# Fitting a nanobody to a metal-transporting ATPase

How can a protein grip a surface where acidic side chains, hydrophobic groups and exposed backbone lie side by side? Covering the hydrophobic groups is favorable, but each polar group taken out of water needs a new partner. Here a nanobody faces that problem on a lead, cadmium, zinc and mercury transporting ATPase from Cystobacterineae, whose sequence below may represent a single domain.

Target: MEISVTSKGFEPASVTVKAGHTVRLVITRKTDRTCAKEIILDDLGINQPLPLDTPVTLEFTPSESGTLRYACAMDHIGGIVTIQ

Starting nanobody: EVQLVESGGGLVQPGGSLRLSCAASGRTDSIYFLAWFRQAPGQEREFVAGISLRLGITLYADSVRGRFTNSRDNSKNTLYLQMNSLRAEDTAVYYCAAGEAGKGRKMTSPGSYAYWGQGTLVTVSS

The two are predicted to dock like this:
Amino acid sequence: MEISVTSKGFEPASVTVKAGHTVRLVITRKTDRTCAKEIILDDLGINQPLPLDTPVTLEFTPSESGTLRYACAMDHIGGIVTIQ
Amino acid sequence: EVQLVESGGGLVQPGGSLRLSCAASGRTDSIYFLAWFRQAPGQEREFVAGISLRLGITLYADSVRGRFTNSRDNSKNTLYLQMNSLRAEDTAVYYCAAGEAGKGRKMTSPGSYAYWGQGTLVTVSS
């Protein structure tokens, strides 16, 4: 599952996965013109730096359905992982 | 006030297994993270494994990934750490910690946790 940070924000801004399955997010920041120089997943307690043009992998296995928001530190742009 | 009680530590040979338990009691409805940290003599407290309770998502330190498994009792506020393939470098006092929800909390950071147990000693020695 790939996510890019562009001038428009996180692309895609919506991802659907299944509970009980390992989710692998590969996040690459493609621009310097963004607040998303790090990705924040407060529900996981994760604050992960996103170096320019450098893929970063986050891996986890949710056991419950729900939604998981990812965002920049200022919470101006973000996206949602829907866990079914 | 949340109370955390660890158990299950002991002496084990390299390659052996232990299962640690952390029982949480008190006002646990505000607890968002449960985690295991460890501290060897002369070292800083190190994140081992933790769980985000709302989604049931577990994170592991790289040094234990594939060897240690977090799990929970669905009906109880009890966190387990199954430790397999133990090595001498796993020798430490293991602490259970509980953290409340909050913006900017880091599961791997001791500063994000308000409640700590007294610790249980794990010794891996031939």

All structures and binding effects are computed, and only experiments could confirm them. Numbering runs sequentially along each chain, without an antibody scheme. Edits always concern the binder, whose binding loops are CDR1, CDR2 and CDR3. Each step builds on the best design so far, called the reference, and is compared with it.

## Step 1: Y32E, F33L and R54K

Problem. What follows from replacing two CDR1 rings through Y32E and F33L, with R54K in CDR2?

Solution. The edits are predicted to impair binding and are dropped. In the reference, all three residues meet target D43: Y32 by a hydrogen bond, F33 by packing and R54 by a salt bridge. The variant cannot be placed reliably, so the responsible edit is unknown.

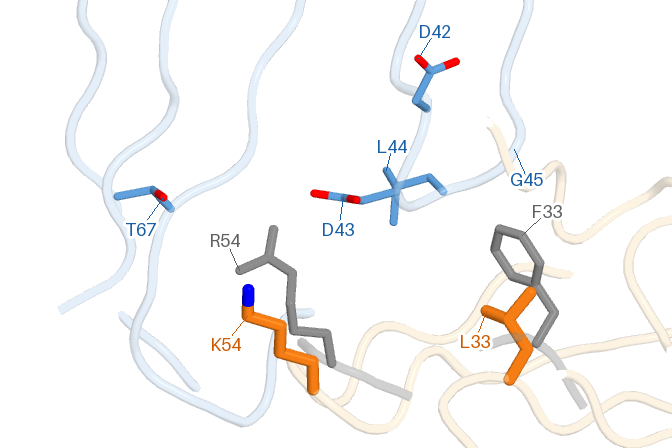
F33L and R54K near target D43, L44 and T67, with old side chains gray, new ones orange and target residues blue. These views use one predicted model apiece and draw its polar contacts as dashes; a bond that most other predictions lack is treated as absent in the text.

## Step 2: L55D and M107F

Problem. How does the binder fare with L55D in CDR2 and M107F in CDR3?

Solution. This pair is predicted to impair binding severely, so the reference stays. Binder L55 rests against target G66, L68 and I83, while binder M107 forms a backbone hydrogen bond with target G45. No dependable complex emerges, but putting a carboxylate in leucine's hydrophobic place is plausibly costly.

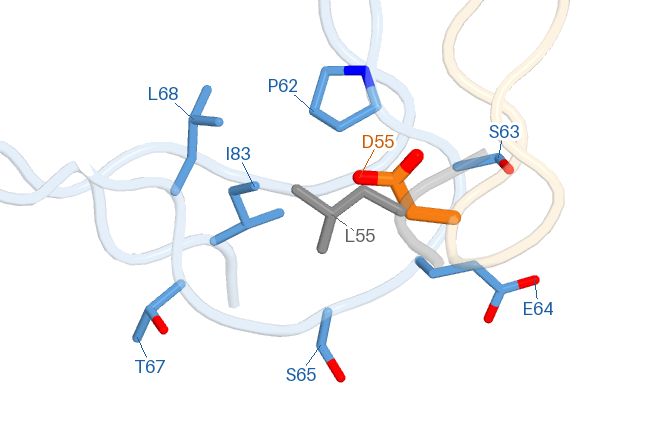
L55D, overlaid on the reference pose, near target S63, E64, L68 and I83.

## Step 3: S52E and L55I

Problem. Within CDR2, S52E adds an acid and L55I moves a side-chain branch. What is the effect?

Solution. Binding is predicted to be impaired, and neither edit is kept. Binder S52 hydrogen-bonds to the backbone of target D43, and binder L55 pairs its backbone with those of target S63 and E64. Glutamate might repel D43, or isoleucine might crowd the pairing, though the variant's position is too uncertain to tell.

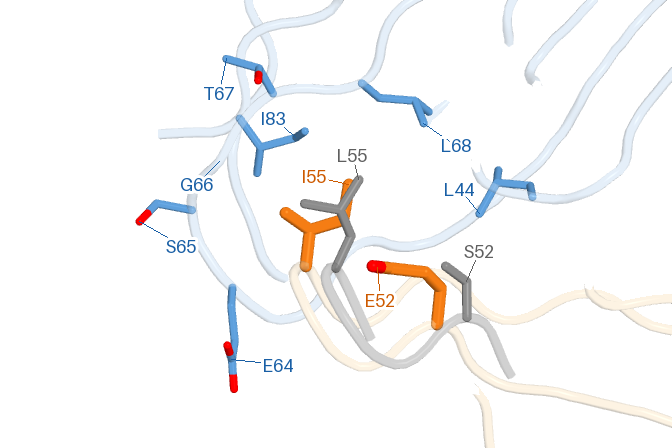
L55I and S52E with target L44, E64, L68 and I83.

## Step 4: R105S and M107V

Problem. What happens when R105S and M107V shorten two CDR3 side chains?

Solution. Shortening them is predicted to impair binding, leaving the reference unchanged. Binder R105 only grazes target G45 and I46, and binder M107 bonds to G45 through its backbone. Valine could in principle keep that bond, and without a trustworthy variant structure the loss remains unexplained.

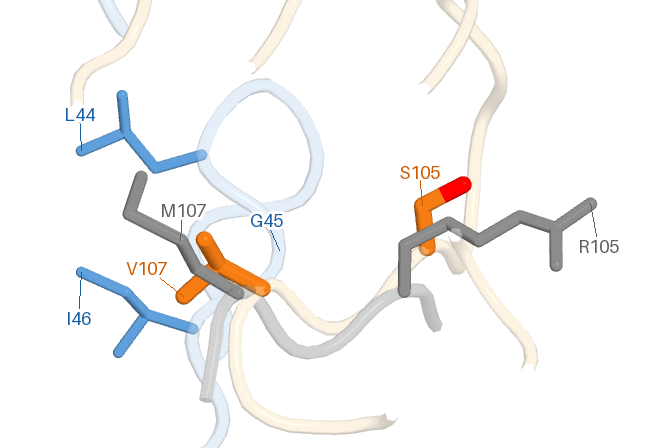
M107V and R105S beside target L44, G45 and I46.

## Step 5: L34M, S52N and R105F

Problem. What comes of combining L34M in CDR1, S52N in CDR2 and R105F in CDR3?

Solution. The combination is predicted to improve binding and becomes the reference. Binder N52 keeps serine's hydrogen bond to the target D43 backbone, F105 only brushes target G45 and I46, and position 34 still lacks a stable contact.

Elsewhere, binder R72 gains a salt bridge to target E64, while binder G56 loses its bond to the target S63 backbone and binder K106 leaves target N47. These shifts do not clearly explain the gain, and no edit can be credited alone.

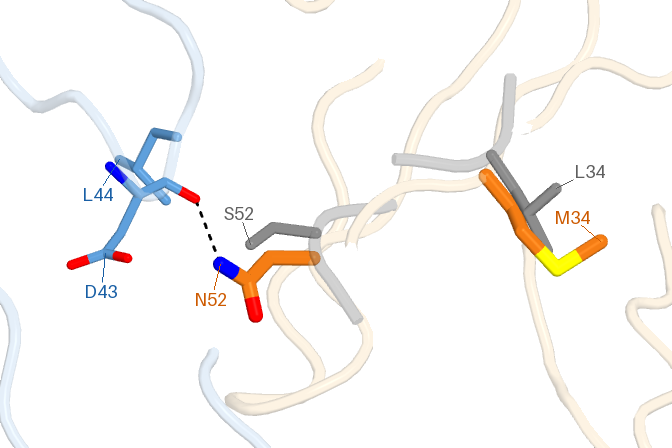
S52N and L34M with target D43 and L44.

## Step 6: I57V and T58I

Problem. In CDR2, I57V removes a carbon and T58I removes a hydroxyl. How does binding respond?

Solution. It is predicted to be greatly impaired, and both edits are discarded. Binder I57 lies against target L44, F60 and P62, whereas T58 has no lasting contact. The variant's placement is unresolved. Valine may underfill the hydrophobic patch, or the neighboring edit may disturb the loop.

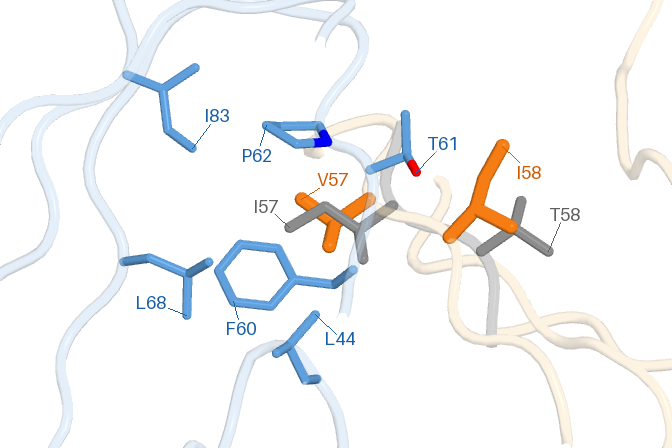
I57V and T58I near target L44, F60 and P62.

## Step 7: R54Y, L55R and G56F

Problem. What if R54Y, L55R and G56F rewrite three consecutive CDR2 residues?

Solution. Together they are predicted to impair binding sharply, so the reference stands. Tyrosine cannot reproduce binder R54's salt bridge to target D43, arginine brings charge where leucine meets target L68 and I83, and phenylalanine restricts a backbone that glycine leaves flexible. Any of these could matter, as no reliable arrangement is found.

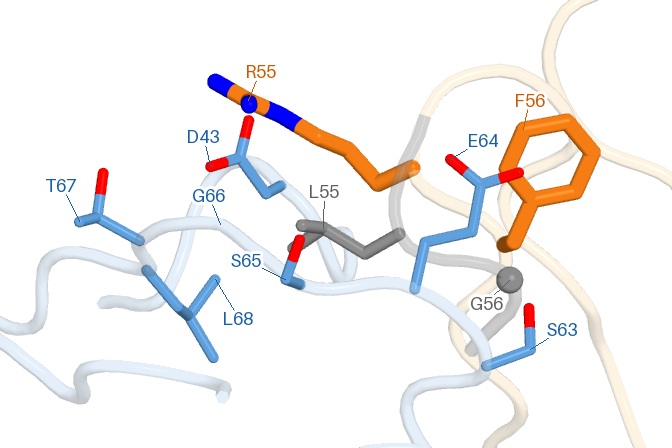
L55R and G56F with target D43, S63, E64 and L68.

## Step 8: Y32D and T108D

Problem. What do two added aspartates, Y32D in CDR1 and T108D in CDR3, do?

Solution. They are predicted to improve binding, and both enter the reference. Binder position 32 gives up its hydrogen bond to target D43, and neither aspartate touches the target consistently. However, binder G56 regains its bond to the target S63 backbone, binder F105 settles against target G45, and binder K76 replaces R72 as the salt-bridge partner of target E64. The benefit may therefore be indirect, and the tyrosine appears dispensable.

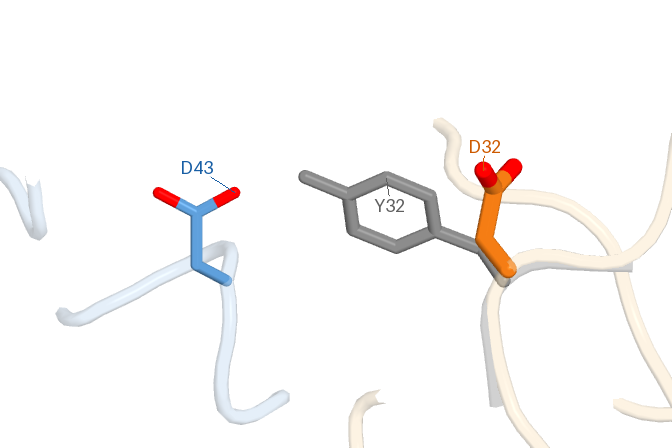
Y32D with target D43.

## Step 9: I57R

Problem. How does I57R alone, a long cation in CDR2, affect the design?

Solution. Arginine is predicted to impair binding heavily and is not retained. The variant has no credible docking geometry. Since isoleucine covers target L44, F60 and P62, the likely explanation is that this nonpolar patch cannot compensate a charged group for losing its water.

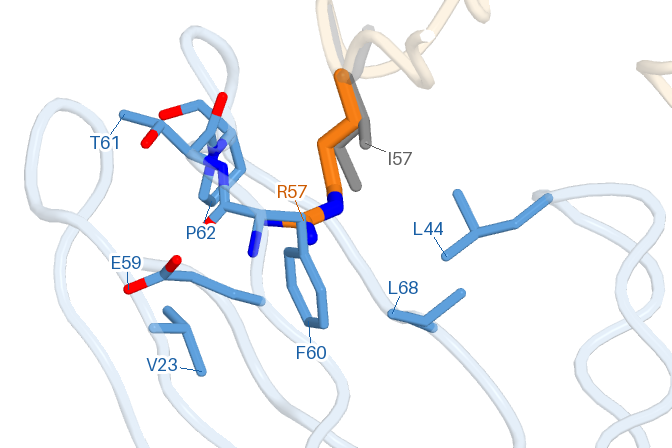
I57R, overlaid on the reference pose, near target L44, F60 and P62.

## Step 10: F33L and L55I

Problem. F33L in CDR1 and L55I in CDR2 both remain hydrophobic. What results?

Solution. The pair is predicted to impair binding greatly and is set aside. Binder position 33 loses its packing against target D43. Binder I55 now touches D43, without leucine's backbone bonds to target S63 and E64 or its packing against G66, L68 and I83.

The salt bridges from binder R54 and K76 also vanish. New contacts, from binder R65 to target E59 and binder F105 to target L44, apparently fail to compensate. Shape seems to matter here as well as hydrophobicity.

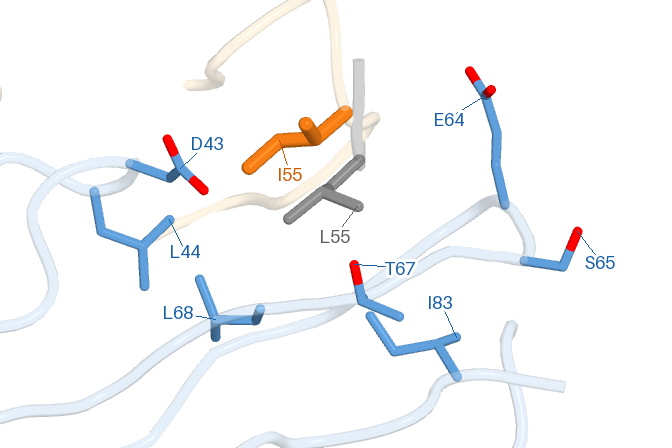
L55I among target D43, E64, L68 and I83.

## Step 11: F33Y and L55W

Problem. What is the effect of larger side chains, through F33Y in CDR1 and L55W in CDR2?

Solution. The prediction is strongly impaired binding, and the reference holds. Binder F33 touches target D43, and L55 fits against target G66, L68 and I83. Tryptophan may be too bulky for that space, but the new complex is uncertain and tyrosine's hydroxyl could also contribute.

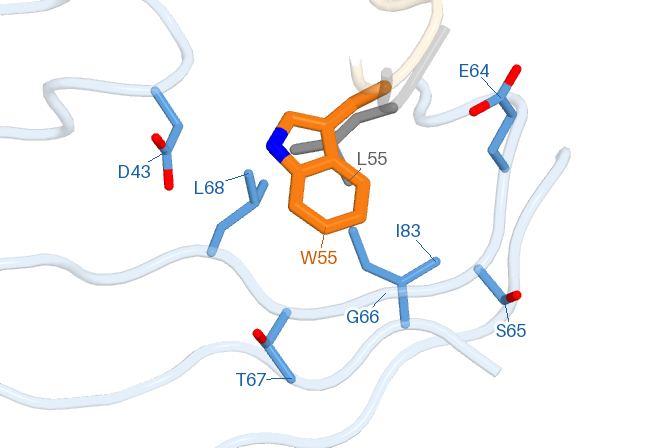
L55W near target G66, L68 and I83.

## Step 12: F33S, I57L and L59N

Problem. How does F33S in CDR1 perform alongside I57L and L59N in CDR2?

Solution. This set is predicted to impair binding and is dropped. Binder L57 still covers target L44, F60 and P62 and adds T61. Binder N59 stays against target L44 and hydrogen-bonds to its backbone, but loses target I46. Meanwhile, S33 makes no stable contact, binder L55 leaves target I83, and binder G56 and K76 each lose a polar link. The new hydrogen bond probably cannot repay these losses.

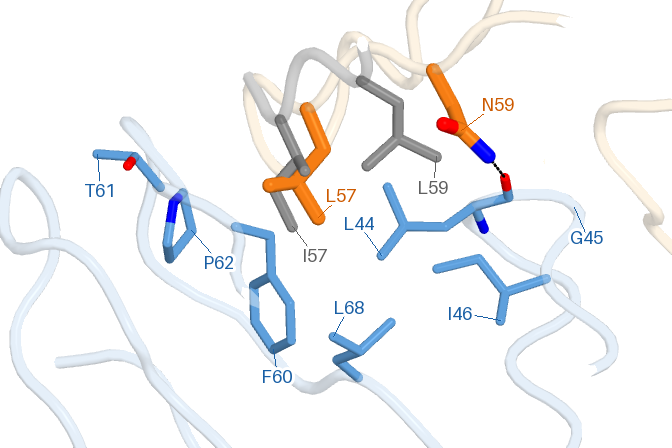
I57L and L59N with target L44, I46, F60 and P62.

## Step 13: L55P and K106R

Problem. What happens with L55P in CDR2 and the charge-preserving K106R in CDR3?

Solution. Binding is predicted to be severely impaired, so neither is kept. Proline lacks the amide hydrogen that binder L55 can offer in its backbone pairing with target S63 and E64. Binder K106 merely skims target G45 and N47, making proline the likelier cause, although no reliable structure confirms this.

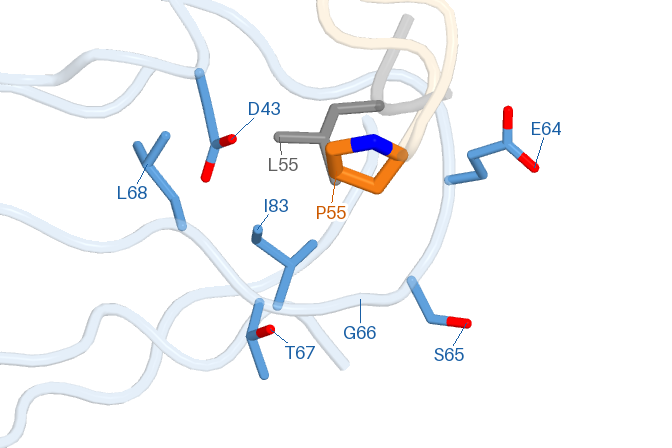
L55P beside target E64, G66, L68 and I83.

## Step 14: G56D and L59T

Problem. G56D and L59T make CDR2 more polar. How does the design fare?

Solution. These edits are predicted to impair binding markedly and are discarded. Binder G56 hydrogen-bonds through its backbone to target S63, and binder L59 covers target L44 and I46. The variant's pose is doubtful, but aspartate could strain the loop or repel target E64, while threonine offers less hydrophobic surface.

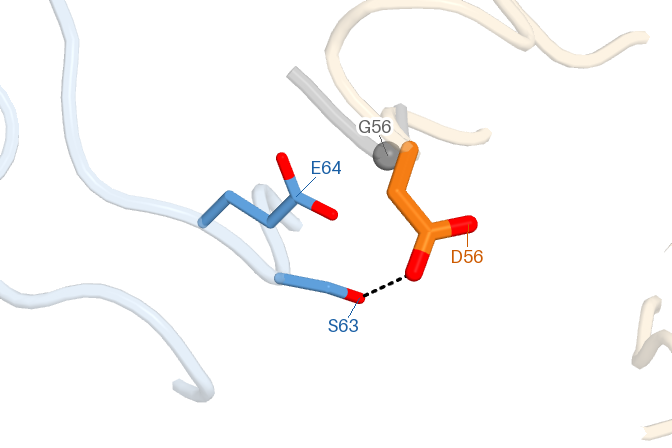
G56D next to target S63 and E64.

## Step 15: M107R

Problem. What does M107R, a positive charge added to CDR3, do by itself?

Solution. The edit is predicted to improve binding and joins the reference. Binder R107 keeps the backbone hydrogen bond to target G45 and packs against that residue, where methionine touches target L44. Binder F105 now reaches L44, and binder A101 replaces F33 against target D43. The gain belongs to this edit, perhaps through the rearranged packing or a general attraction to the acidic site, though R107 shows no salt bridge.

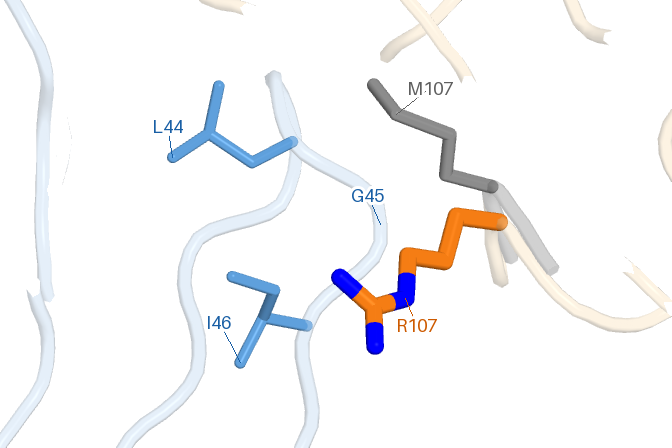
M107R with target L44, G45 and I46.

## Step 16: L59Y

Problem. How does CDR2 respond to an aromatic ring introduced by L59Y?

Solution. Tyrosine is predicted to impair binding greatly, so leucine stays. Binder L59 contacts target L44 and I46, whereas Y59 finds no consistent partner. Binder A101 and F105 lose contacts with target D43 and L44, although binder F33 and R107 pick up D43 and I46. The ring probably fits poorly where leucine sits.

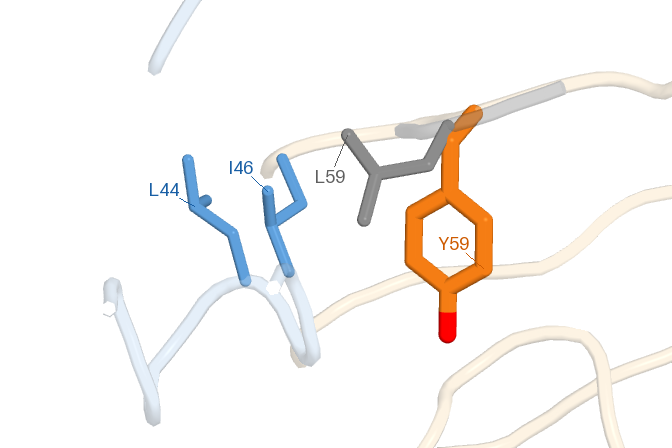
L59Y near target L44 and I46.

## Step 17: F33Y and F105Y

Problem. What follows when F33Y in CDR1 and F105Y in CDR3 each add a hydroxyl?

Solution. The additions are predicted to impair binding and are not carried forward. Binder Y105 preserves the packing against target L44 and G45, but position 33 loses its contact with L44, and binder A101 leaves target D43. This points tentatively to position 33, without isolating it.

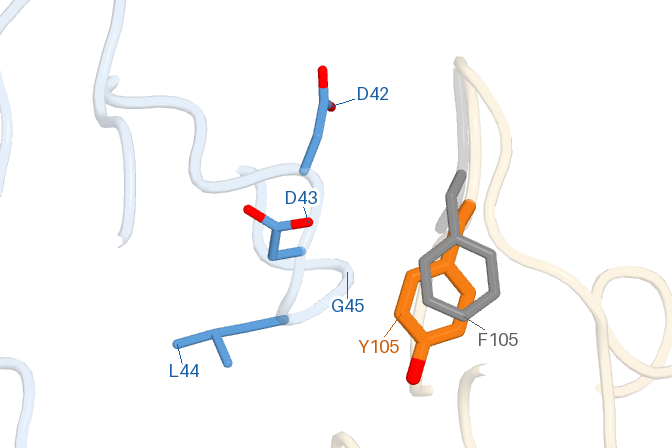
F105Y beside target D43, L44 and G45.

## Step 18: R54Q, I57L and L59F

Problem. What is the joint effect of R54Q, I57L and L59F in CDR2?

Solution. The trio is predicted to impair binding severely, and the reference is unchanged. Neutral glutamine cannot replace binder R54's salt bridge to target D43, and the other edits reshape the side chains covering target L44, I46, F60 and P62. Both charge and fit may suffer, but the variant cannot be positioned with confidence.

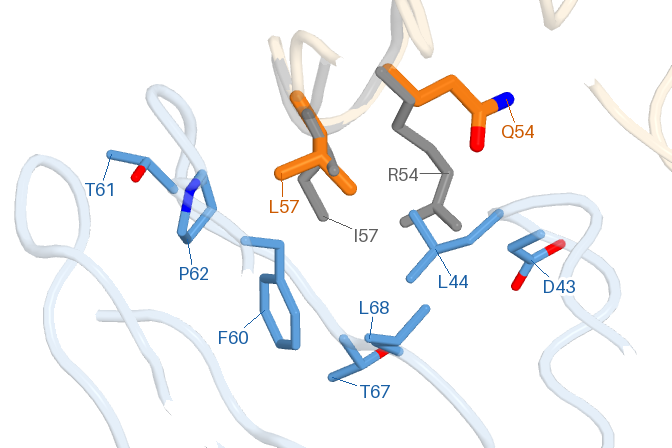
I57L and R54Q with target D43, L44, F60 and T67.

## The resulting design

The best design is the reference from step 15, carrying Y32D, L34M, S52N, R105F, M107R and T108D. Together these edits are predicted to improve binding greatly over the start, and the interface is modelled with confidence.

Final nanobody: EVQLVESGGGLVQPGGSLRLSCAASGRTDSIDFMAWFRQAPGQEREFVAGINLRLGITLYADSVRGRFTNSRDNSKNTLYLQMNSLRAEDTAVYYCAAGEAGKGFKRDSPGSYAYWGQGTLVTVSS

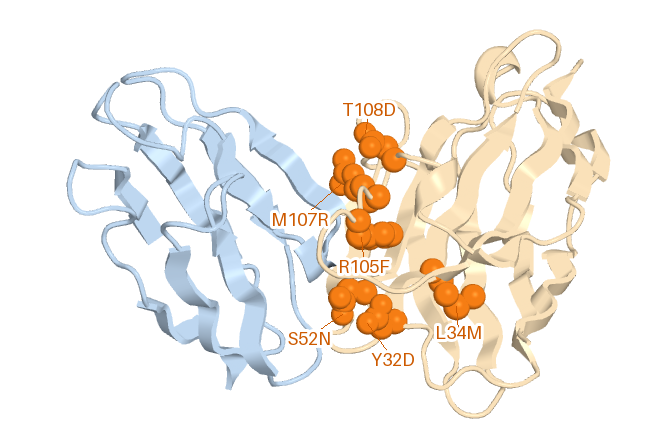
The whole final complex, with the target pale blue, the binder pale orange and side chains that differ from the start as orange spheres.

## What this target wants

The predictions favor a CDR2 with closely fitted aliphatic side chains: L55 against target G66, L68 and I83, I57 against target L44, F60 and P62, and L59 against target L44 and I46. Polar contacts surround them. Binder R54 pairs with target D43 and bonds to the T67 backbone, binder L55 and G56 use their backbones to hold the target's S63–E64 stretch, and a small neutral polar residue at binder position 52 meets the target D43 backbone.

Beyond CDR2, the favored design places binder F33 and F105 against target L44, binder K103 in a salt bridge with target D75, and binder R107 along target G45. Arginine at 107 is the only predicted gain traced to a single edit.

The clearest things to avoid are arginine at binder position 57 and tyrosine at 59, each tested alone. Every variant altering binder F33, R54, L55 or G56 is also predicted to impair binding, though always with other edits present. Overall, the predictions favor preserving the shape and charge of the CDR2 core, even against conservative replacements, and seeking gains around its edges.